The target is a DUF3151 domain-containing protein from Actinomycetota.

Target sequence: MSEERSIGLSSNGPPETVLPPPPEPLTEALAVAVGRDAVASVVAGYPTWSVAWAALGDHGRDDLERYAAYRVGYHRGLDLLRHSGWRGSGYVRWAFEPNRGFLRCLVGLRTAAEAIGEQDETERIDVFIDQLDPGWDRQTNLDANDAGDLS

Starting antibody Fv, numbered sequentially along each chain: VH: QVQLVQSGGGLVQPGGSLRVSCAASGFTLSDAIMDWVRQAPGKGFEWVGRSLSKSLGYTTEYAASVRGRFTISRHTSEDLLYLELNTVKTEDTAVYFCARHHLVKRYGIKTLSGFDIWGQGTMVTVSS VL: DIQMTQSPSSVSASVGDRVIITCRASQGIKKKLAWYQQKPGRAPRLLIYDASKLLSGVPSRFSGRGSGTEFTLTINSLQPEDFATYYCQQYFDLPLTFGGGTKVEIK

In silico complex, binder last:
């Protein structure tokens, strides 16, 4: 599998991976999905996309439902990363919008793992996030205002 | 300017029917997700239902209090939104508003927020 | 259904006062909450979406905060045009539900 290196700064630095953007039909369906059942229906149509599982995890009824949804979205995101040339290392940064579904699942999984007492997994995920996006301020970026000028 | 202009309404007897209409100016109604919300005199708001956009098949959803009695539909020209109130009850007495969802971008995708454009309201009075 | 509880139901205030309105959700709704202003005989006006984000054209004296189940709307220096009824609304789950309203009256 070929690896795309960052040419502008260092040929030896970690590679940058940017996932493909979600299909427009998926993003349209998520836009109108209100409540858990609606989101679950969207996930059933797009089960390979982390952003769908992130939405379902956000509507989890307890920690185990949240854990399960974020876990699936995380692993589906890993599949898509590998298909996009990721070899298990390098950057997958929040700055790129297509990566955000995967990163939401990863943070959600970390939170759910902590809530159910899976401490080793919580620690592994923290290390992994730091590898993917060093210095990422999860609290600030997840709370940051999106552009709202669509109407 | 973007606005919603309503028409219809009035007095109806319990068990009767009537229709409220909503027209858009300044945007394409068939592209919008449109809701009906009602406000009983001197009271707060109750969501009635919604119609998804044309690209989503104009699929409808209703509050339990009106499901099976009210119908949200679009004119065949796609420039009018309707609320048909059937088998009405006195508790259906309210001002009925059509409203457009505010669309925002969250985490790189469009999503719904509140209602940024409201019609002027149409009074429906259910009385014997 | 997610119940939205506003407090107080009314408040008497003078021009220049700081007014705080609270909204509580019966379950977590993240930040999927809007605030509206309604004057008698008029349609509501959206002020704030996603709990804290001001709609374009809304004066900066309005602010919102909160997440999960607890939310506040603050008017930092009440103006004559701010005497109205204020409503919160969640859009996390169907049915969409509103708070009972808070009437801000001249003292």
């Amino acid at each position: 599998m070929s690896e795309e290196r960052s040419i502008g700064l260092s040929s030896n630095g970690p590679p940058e991976t940017v996932l493909p953007p979600p299909p427009e039909p998926l993003t349209e369906a998520l836009a109108v999905a209100v409540g858990r059942d609606a989101v679950a229906s969207v996930v059933a149509g797009y089960p390979t996309w982390s952003v769908a599982w992130a939405a379902l995890g956000d509507h989890g009824r307890d920690d185990l439902e949240r854990y399960a949804a974020y876990r699936v979205g995380y692993h589906r995101g890993l599949d898509l990363l590998r298909h996009s040339g990721w070899r298990g290392s390098g950057y997958v940064r929040w700055a790129f919008e297509p990566n955000r579904g995967f990163l939401r699942c990863l943070v959600g999984l970390r939170t759910a793992a902590e809530a159910i007492g899976e401490q080793d997994e919580t620690e592994r995920i923290d290390v992994f996030i730091d590898q993917l996006d060093p210095g990422w301020d999860r609290q600030t970026n997840l709370d940051a205002n999106d552009a709202g000028d669509l109407s | 300017q973007v606005q919603l202009v309503q028409s219809g309404g009035g007095l109806v007897q319990p068990g009767g029917s009537l229709r409220v209409s909503c027209a858009a100016s300044g945007f394409t109604l068939s592209d919008a997700i449109m809701d009906w919300v009602r406000q009983a005199p001197g009271k707060g708001f109750e969501w009635v239902g919604r119609s998804l956009s044309k690209s989503l098949g104009y699929t409808t959803e209703y509050a339990a209090s009106v499901r099976g009695r009210f119908t949200i539909s679009r004119h065949t020209s796609e420039d009018l939104l309707y609320l048909e109130l059937n088998t009405v009850k006195t508790e259906d007495t309210a001002v009925y508003f059509c409203a457009r969802h505010h669309l925002v971008k969250r985490y790189g995708i469009k999503t719904l927020s509140g209602f940024d454009i409201w019609g002027q309201g149409t009074m429906v009075t259910v009385s014997s | 259904d997610i119940q939205m509880t506003q407090s107080p139901s009314s408040v008497s205030a003078s021009v220049g006062d700081r007014v705080i309105i609270t909204c509580r959700a019966s379950q977590g709704i993240k930040k999927k909450l809007a605030w509206y202003q309604q004057k008698p005989g008029r349609a509501p006006r959206l002020l704030i979406y996603d709990a804290s984000k001001l709609l374009s054209g809304v004066p900066s004296r309005f602010s919102g905060r909160g997440s999960g189940t607890e939310f506040t709307l603050t008017i930092n220096s009440l103006q004559p045009e701010d005497f109205a009824t204020y409503y919160c609304q969640q859009y996390f789950d169907l049915p969409l539900t509103f708070g009972g309203g808070t009437k801000v009256e001249i003292k």

The structures here are models, so every effect on binding is a prediction, not a measurement.

## Mutant 1: light-chain F92L

Carrying light-chain F92L, the binder is predicted to interact far more weakly than the baseline, which for now is the starting design. In CDR-L3, F92 packs against target H59, and its backbone hydrogen-bonds to target G35 and H59. Leucine keeps the greasy character but lacks the flat ring, which may be what suits the histidine. The mutant has no reliable pose in which to check that.

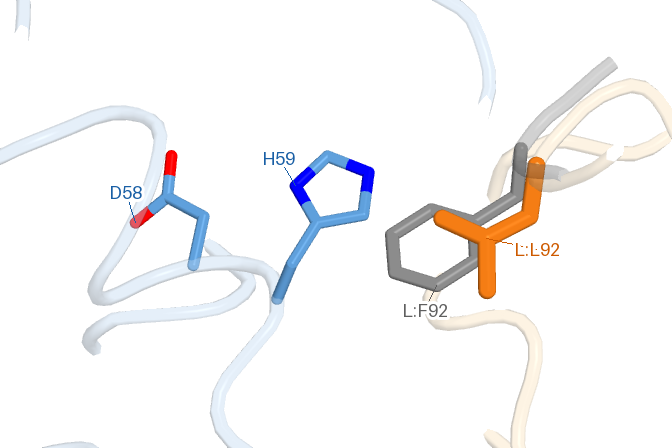
Light-chain F92L near target D58 and H59, with the old side chain gray, the new one orange and target residues blue. Only one of the repeated predictions is pictured each time, with dashes for its possible hydrogen bonds; the text follows the consensus of the predictions, so the two can differ.

## Mutant 2: heavy-chain T111S

Think of heavy-chain T111S as a large predicted upgrade to binding. This CDR-H3 replacement removes only a methyl group, and both residues just graze target A31. Elsewhere, light-chain F92 loses its backbone hydrogen bond to target H59. The contacts don't explain the gain, though serine might let the loop settle more easily. S111 goes into the baseline.

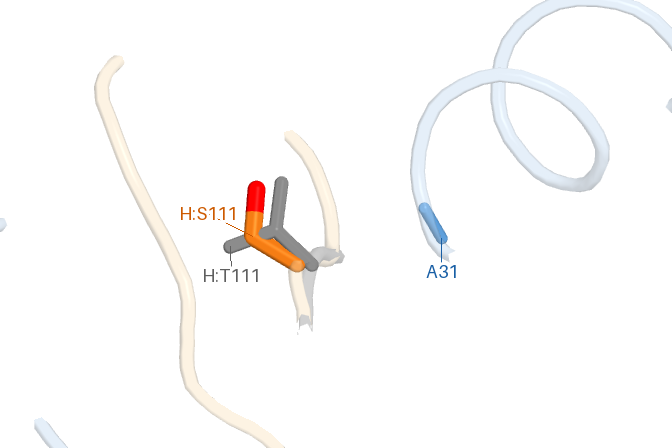
Heavy-chain T111S beside target A31.

## Mutant 3: heavy-chain H102L and K110Y, light-chain L94Y

For the variant with heavy-chain H102L and K110Y plus light-chain L94Y, the modeled interface binds far worse. In the baseline, these residues rest against target D149, L150 and V34, respectively. The replacements remove a polar ring beside an aspartate, take away a positive charge and add bulk beside a valine. Any of these could hurt, and with no dependable pose I can't separate them.

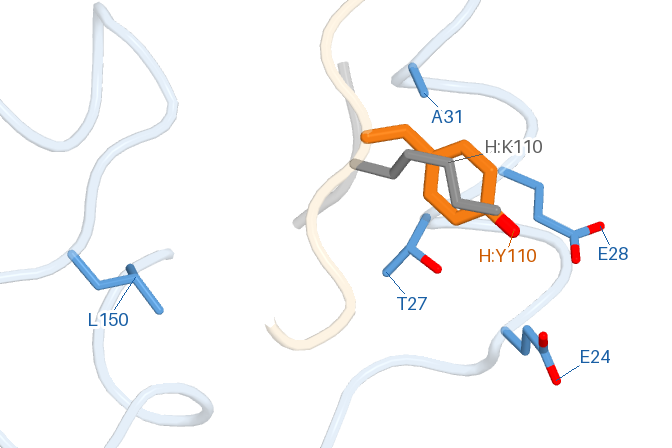
Heavy-chain K110Y with target E24, T27, E28, A31 and L150.

## Mutant 4: light-chain K53A

The computed binding call on light-chain K53A is essentially unchanged from the baseline. Lysine and alanine at this CDR-L2 position both pack against target N145, suggesting that the long, charged side chain is dispensable. Nearby, light-chain S52 takes over from light-chain D50 in hydrogen-bonding to N145, and light-chain K31 gains a hydrogen bond to the backbone of target D143. The baseline keeps K53.

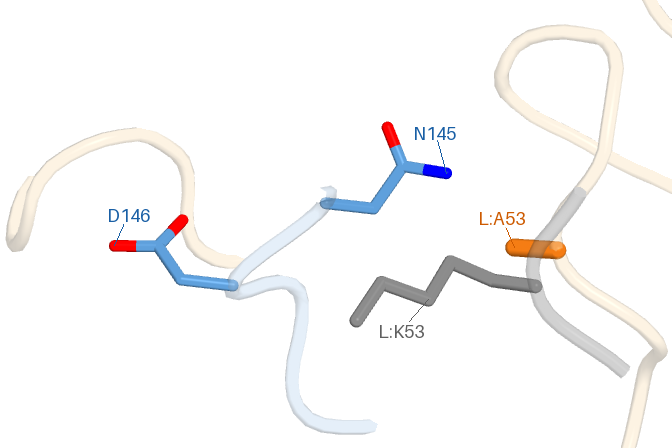
Light-chain K53A near target N145 and D146.

## Mutant 5: light-chain F92N

The binder with light-chain F92N is a far weaker predicted hit than the baseline. Asparagine preserves the backbone hydrogen bond to target G35 but loses the packing on target H59. Light-chain K30 also loses its salt bridge to target D58. With both a greasy and a polar substitute faring badly, I infer that the aromatic ring matters, and F92 stays.

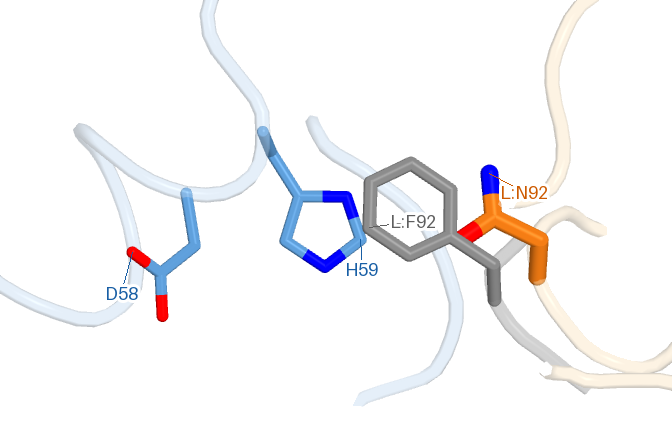
Light-chain F92N near target D58 and H59.

## Mutant 6: heavy-chain K105A, Y107S and L112D

With heavy-chain K105A, Y107S and L112D, the binder forms a much weaker predicted interaction than the baseline. All sit in CDR-H3. K105 forms a salt bridge with target E97, Y107 nestles against target W94, R104 and L142 while hydrogen-bonding to the L142 backbone, and L112 packs on target V32.

Afterward, A105 has no lasting contact, S107 only brushes target L150, and D112 brings a charge to the edge of the nonpolar target residues A31 and V34. The pose shifts too. Losing so much charge pairing and packing plausibly explains the drop, but no single replacement can be blamed.

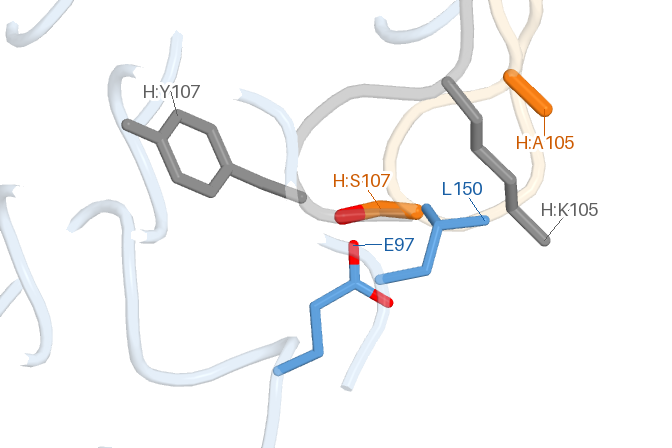
Heavy-chain Y107S and K105A with target E97 and L150, the old binder overlaid on the new pose.

## Mutant 7: heavy-chain R50Y

Heavy-chain R50Y counts as a neutral replacement for predicted binding. In CDR-H2, arginine hydrogen-bonds to the backbone of target V32, whereas tyrosine hardly reaches that residue. Meanwhile, heavy-chain K110 gains a salt bridge to target E28. Either the new bridge compensates or the old bond contributes little. R50 is retained.

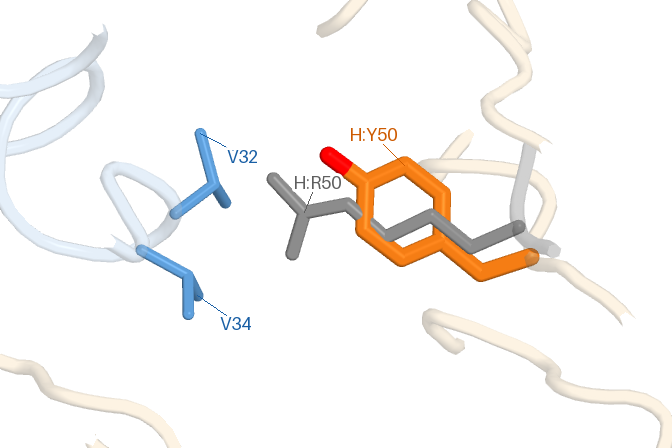
Heavy-chain R50Y near target V32 and V34.

## Mutant 8: heavy-chain K110R

For the heavy-chain K110R variant, the modeled interface binds about as well as the baseline. Arginine preserves the positive charge and long side chain, and it lies against target L150 as lysine does. Heavy-chain Y107 and G108 lose backbone hydrogen bonds to target D146, apparently at little cost. The baseline keeps lysine.

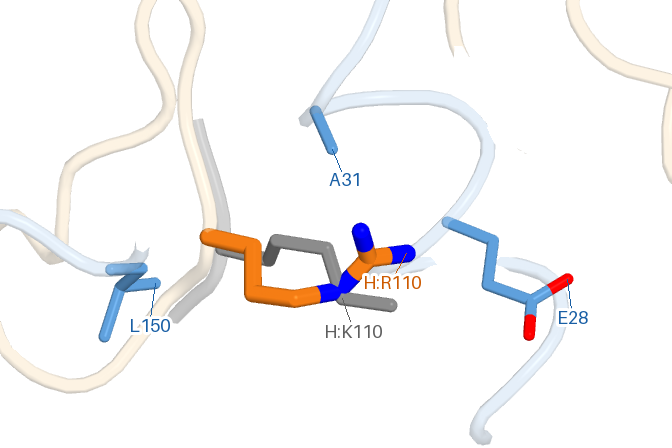
Heavy-chain K110R with target E28, A31 and L150.

## Mutant 9: heavy-chain S53Y

For heavy-chain S53Y, the prediction is improved binding relative to the baseline. The CDR-H2 serine makes no consistent contact, while tyrosine hydrogen-bonds to target E28 and packs against E28 and V32. Heavy-chain L56 now packs on E28 too, although heavy-chain L112 loses its backbone hydrogen bond to target A31. Tyrosine probably suits this helix because it offers a ring for the valine and a hydroxyl for the glutamate. Y53 is carried forward.

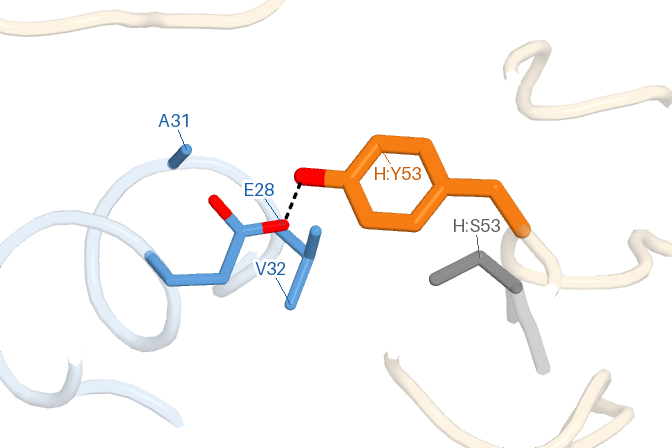
Heavy-chain S53Y beside target E28, A31 and V32.

## Mutant 10: heavy-chain L103F, K110V and L112P

The binder with heavy-chain L103F, K110V and L112P comes out as a much weaker hit in the model. L103 packs on target L150 and shares a backbone hydrogen bond with it, but F103 holds no stable contact. V110 cannot form the salt bridge to target E28 that K110 makes in this baseline. P112 packs on target A31 instead of V32.

The pose moves, and heavy-chain H102 loses its hydrogen bond to target D149. A bulkier ring, a missing charge and a rigid proline could each unsettle CDR-H3, so the cause stays open.

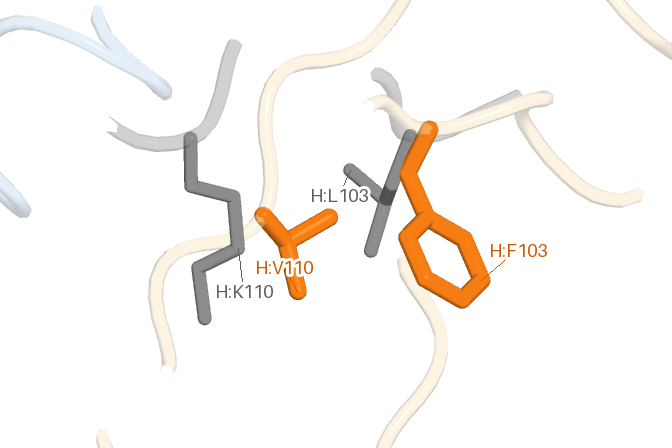
Heavy-chain K110V and L103F, the old binder overlaid on the new pose, with no target residue close enough to draw.

## Mutant 11: heavy-chain L52V, light-chain F92L and D93A

Carrying heavy-chain L52V with light-chain F92L and D93A, the binder is expected to bind far more weakly than the baseline. V52 still packs on target V32, but L92 loses the packing on target H59, and A93 only skims target G35, where D93 sat snugly. The hydrogen bond from heavy-chain Y53 to target E28 and the salt bridge from light-chain K30 to target D58 also disappear. F92L is the likeliest culprit given its showing alone, though the others may contribute.

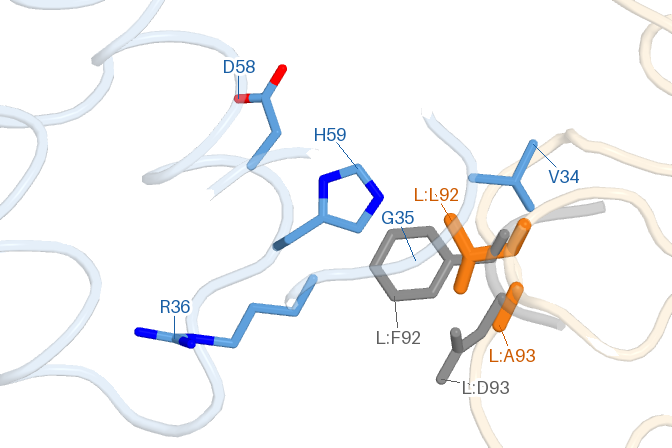
Light-chain F92L and D93A with target V34, G35, R36, D58 and H59.

## Mutant 12: heavy-chain H101R and V104I, light-chain K30T

Think of heavy-chain H101R and V104I with light-chain K30T as a predicted upgrade. In CDR-H3, R101 just reaches target V34, where histidine had no steady contact, and the slightly larger I104 packs on target G148, which valine only grazed. Heavy-chain L112 shifts its packing from target V32 to A31.

In CDR-L1, T30 gives up the salt bridge to target D58, so that bridge appears dispensable here. A closer fit over the glycine may help, but the credit belongs to the set, and all three replacements join the baseline.

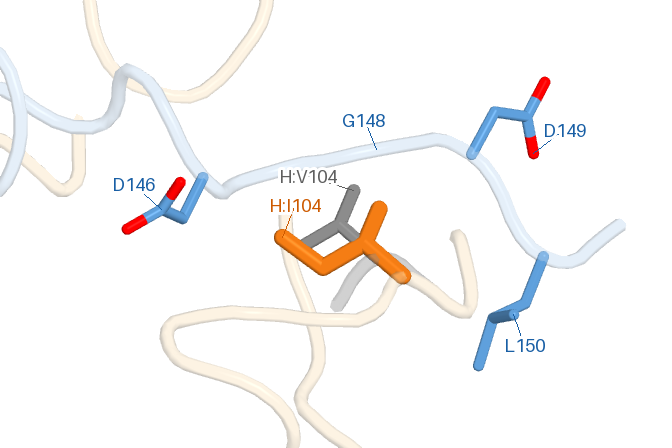
Heavy-chain V104I near target D146, G148, D149 and L150.

## Mutant 13: light-chain L55F

For the light-chain L55F variant, the interface is predicted to bind no differently. The CDR-L2 leucine makes only glancing contact with target D149, and phenylalanine makes none that persists. Light-chain D50 gains a hydrogen bond to target N145 without evident benefit. The position looks peripheral, and L55 stays.

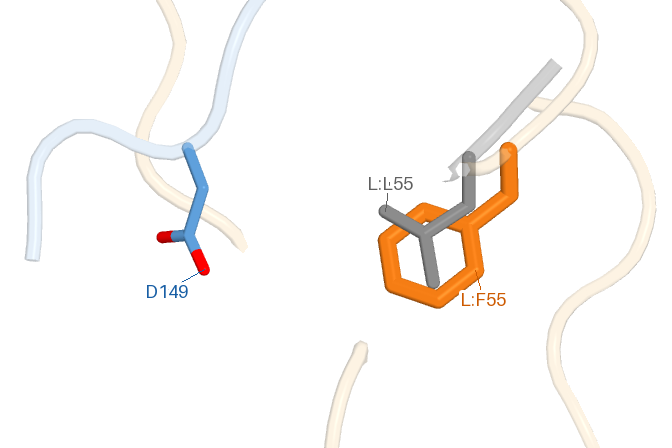
Light-chain L55F near target D149.

## Mutant 14: light-chain Y49H

The modeled verdict on light-chain Y49H is binding about level with the baseline. This framework tyrosine hydrogen-bonds to the backbone of target D149, while the shorter histidine merely brushes target A147. That bond seems to add little, and the baseline keeps Y49.

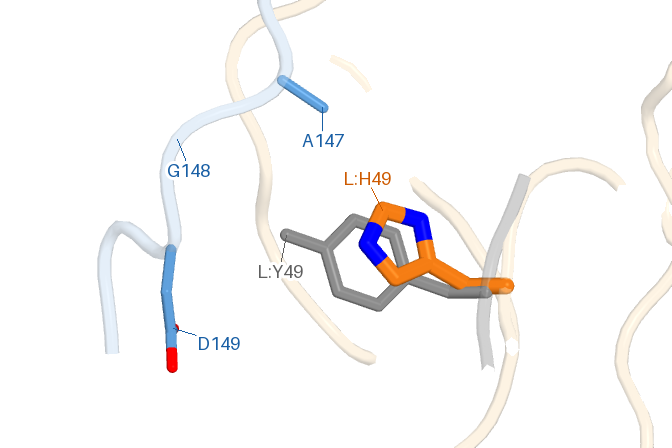
Light-chain Y49H with target A147, G148 and D149.

## Mutant 15: heavy-chain L112T

The binder with heavy-chain L112T is a predicted hit comparable to the baseline. Leucine packs on target A31, whereas threonine hydrogen-bonds to its backbone. Heavy-chain G108 also regains a backbone hydrogen bond to target D146, and light-chain K53 packs on target A144. This looks like an even trade of packing for polar contact, and L112 remains.

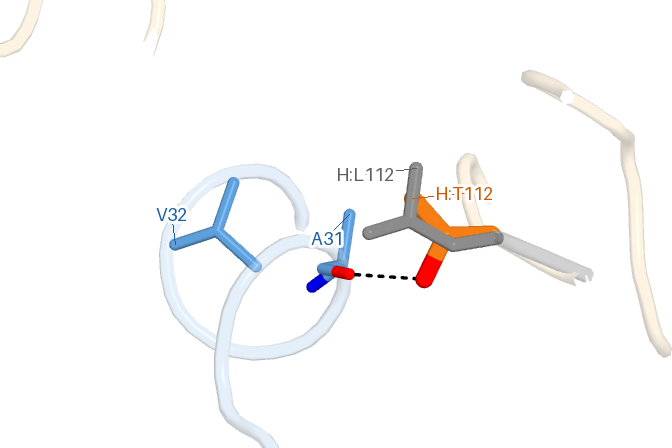
Heavy-chain L112T beside target A31 and V32.

## What the predictions favor

The best design is mutant 12, predicted to bind far better than the start, with a confidently modeled interface. It carries heavy-chain S53Y, H101R, V104I and T111S plus light-chain K30T.

Final sequence: VH: QVQLVQSGGGLVQPGGSLRVSCAASGFTLSDAIMDWVRQAPGKGFEWVGRSLYKSLGYTTEYAASVRGRFTISRHTSEDLLYLELNTVKTEDTAVYFCARRHLIKRYGIKSLSGFDIWGQGTMVTVSS VL: DIQMTQSPSSVSASVGDRVIITCRASQGITKKLAWYQQKPGRAPRLLIYDASKLLSGVPSRFSGRGSGTEFTLTINSLQPEDFATYYCQQYFDLPLTFGGGTKVEIK

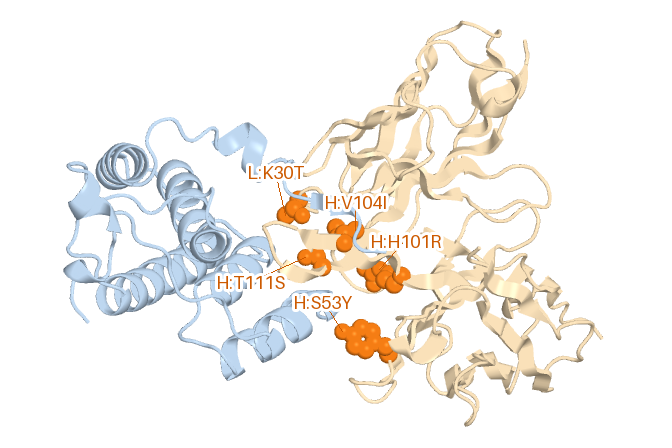
The final complex, with the target pale blue, the binder pale orange and side chains that differ from the start as orange spheres.

The clearest single-position preferences are phenylalanine at light-chain 92 against target H59, tyrosine at heavy-chain 53 against target E28, and, for reasons unclear, serine over threonine at heavy-chain 111.

CDR-H3 carries much of the modeled interface. Heavy-chain H102, L103 and I104 line target G148 to L150, with polar chemistry at D149 and aliphatic side chains on either side. Heavy-chain K105 supplies a positive charge for target E97, and Y107 an aromatic ring for target W94, R104 and L142. These change only in combinations, so their individual importance is inferred.

There is some latitude at light-chain 49, 53 and 55 and at heavy-chain 50, 110 (lysine or arginine) and 112 (leucine or threonine). The predictions argue against swapping the ring at light-chain 92 for leucine or asparagine, and against stripping several established CDR-H3 contacts at once.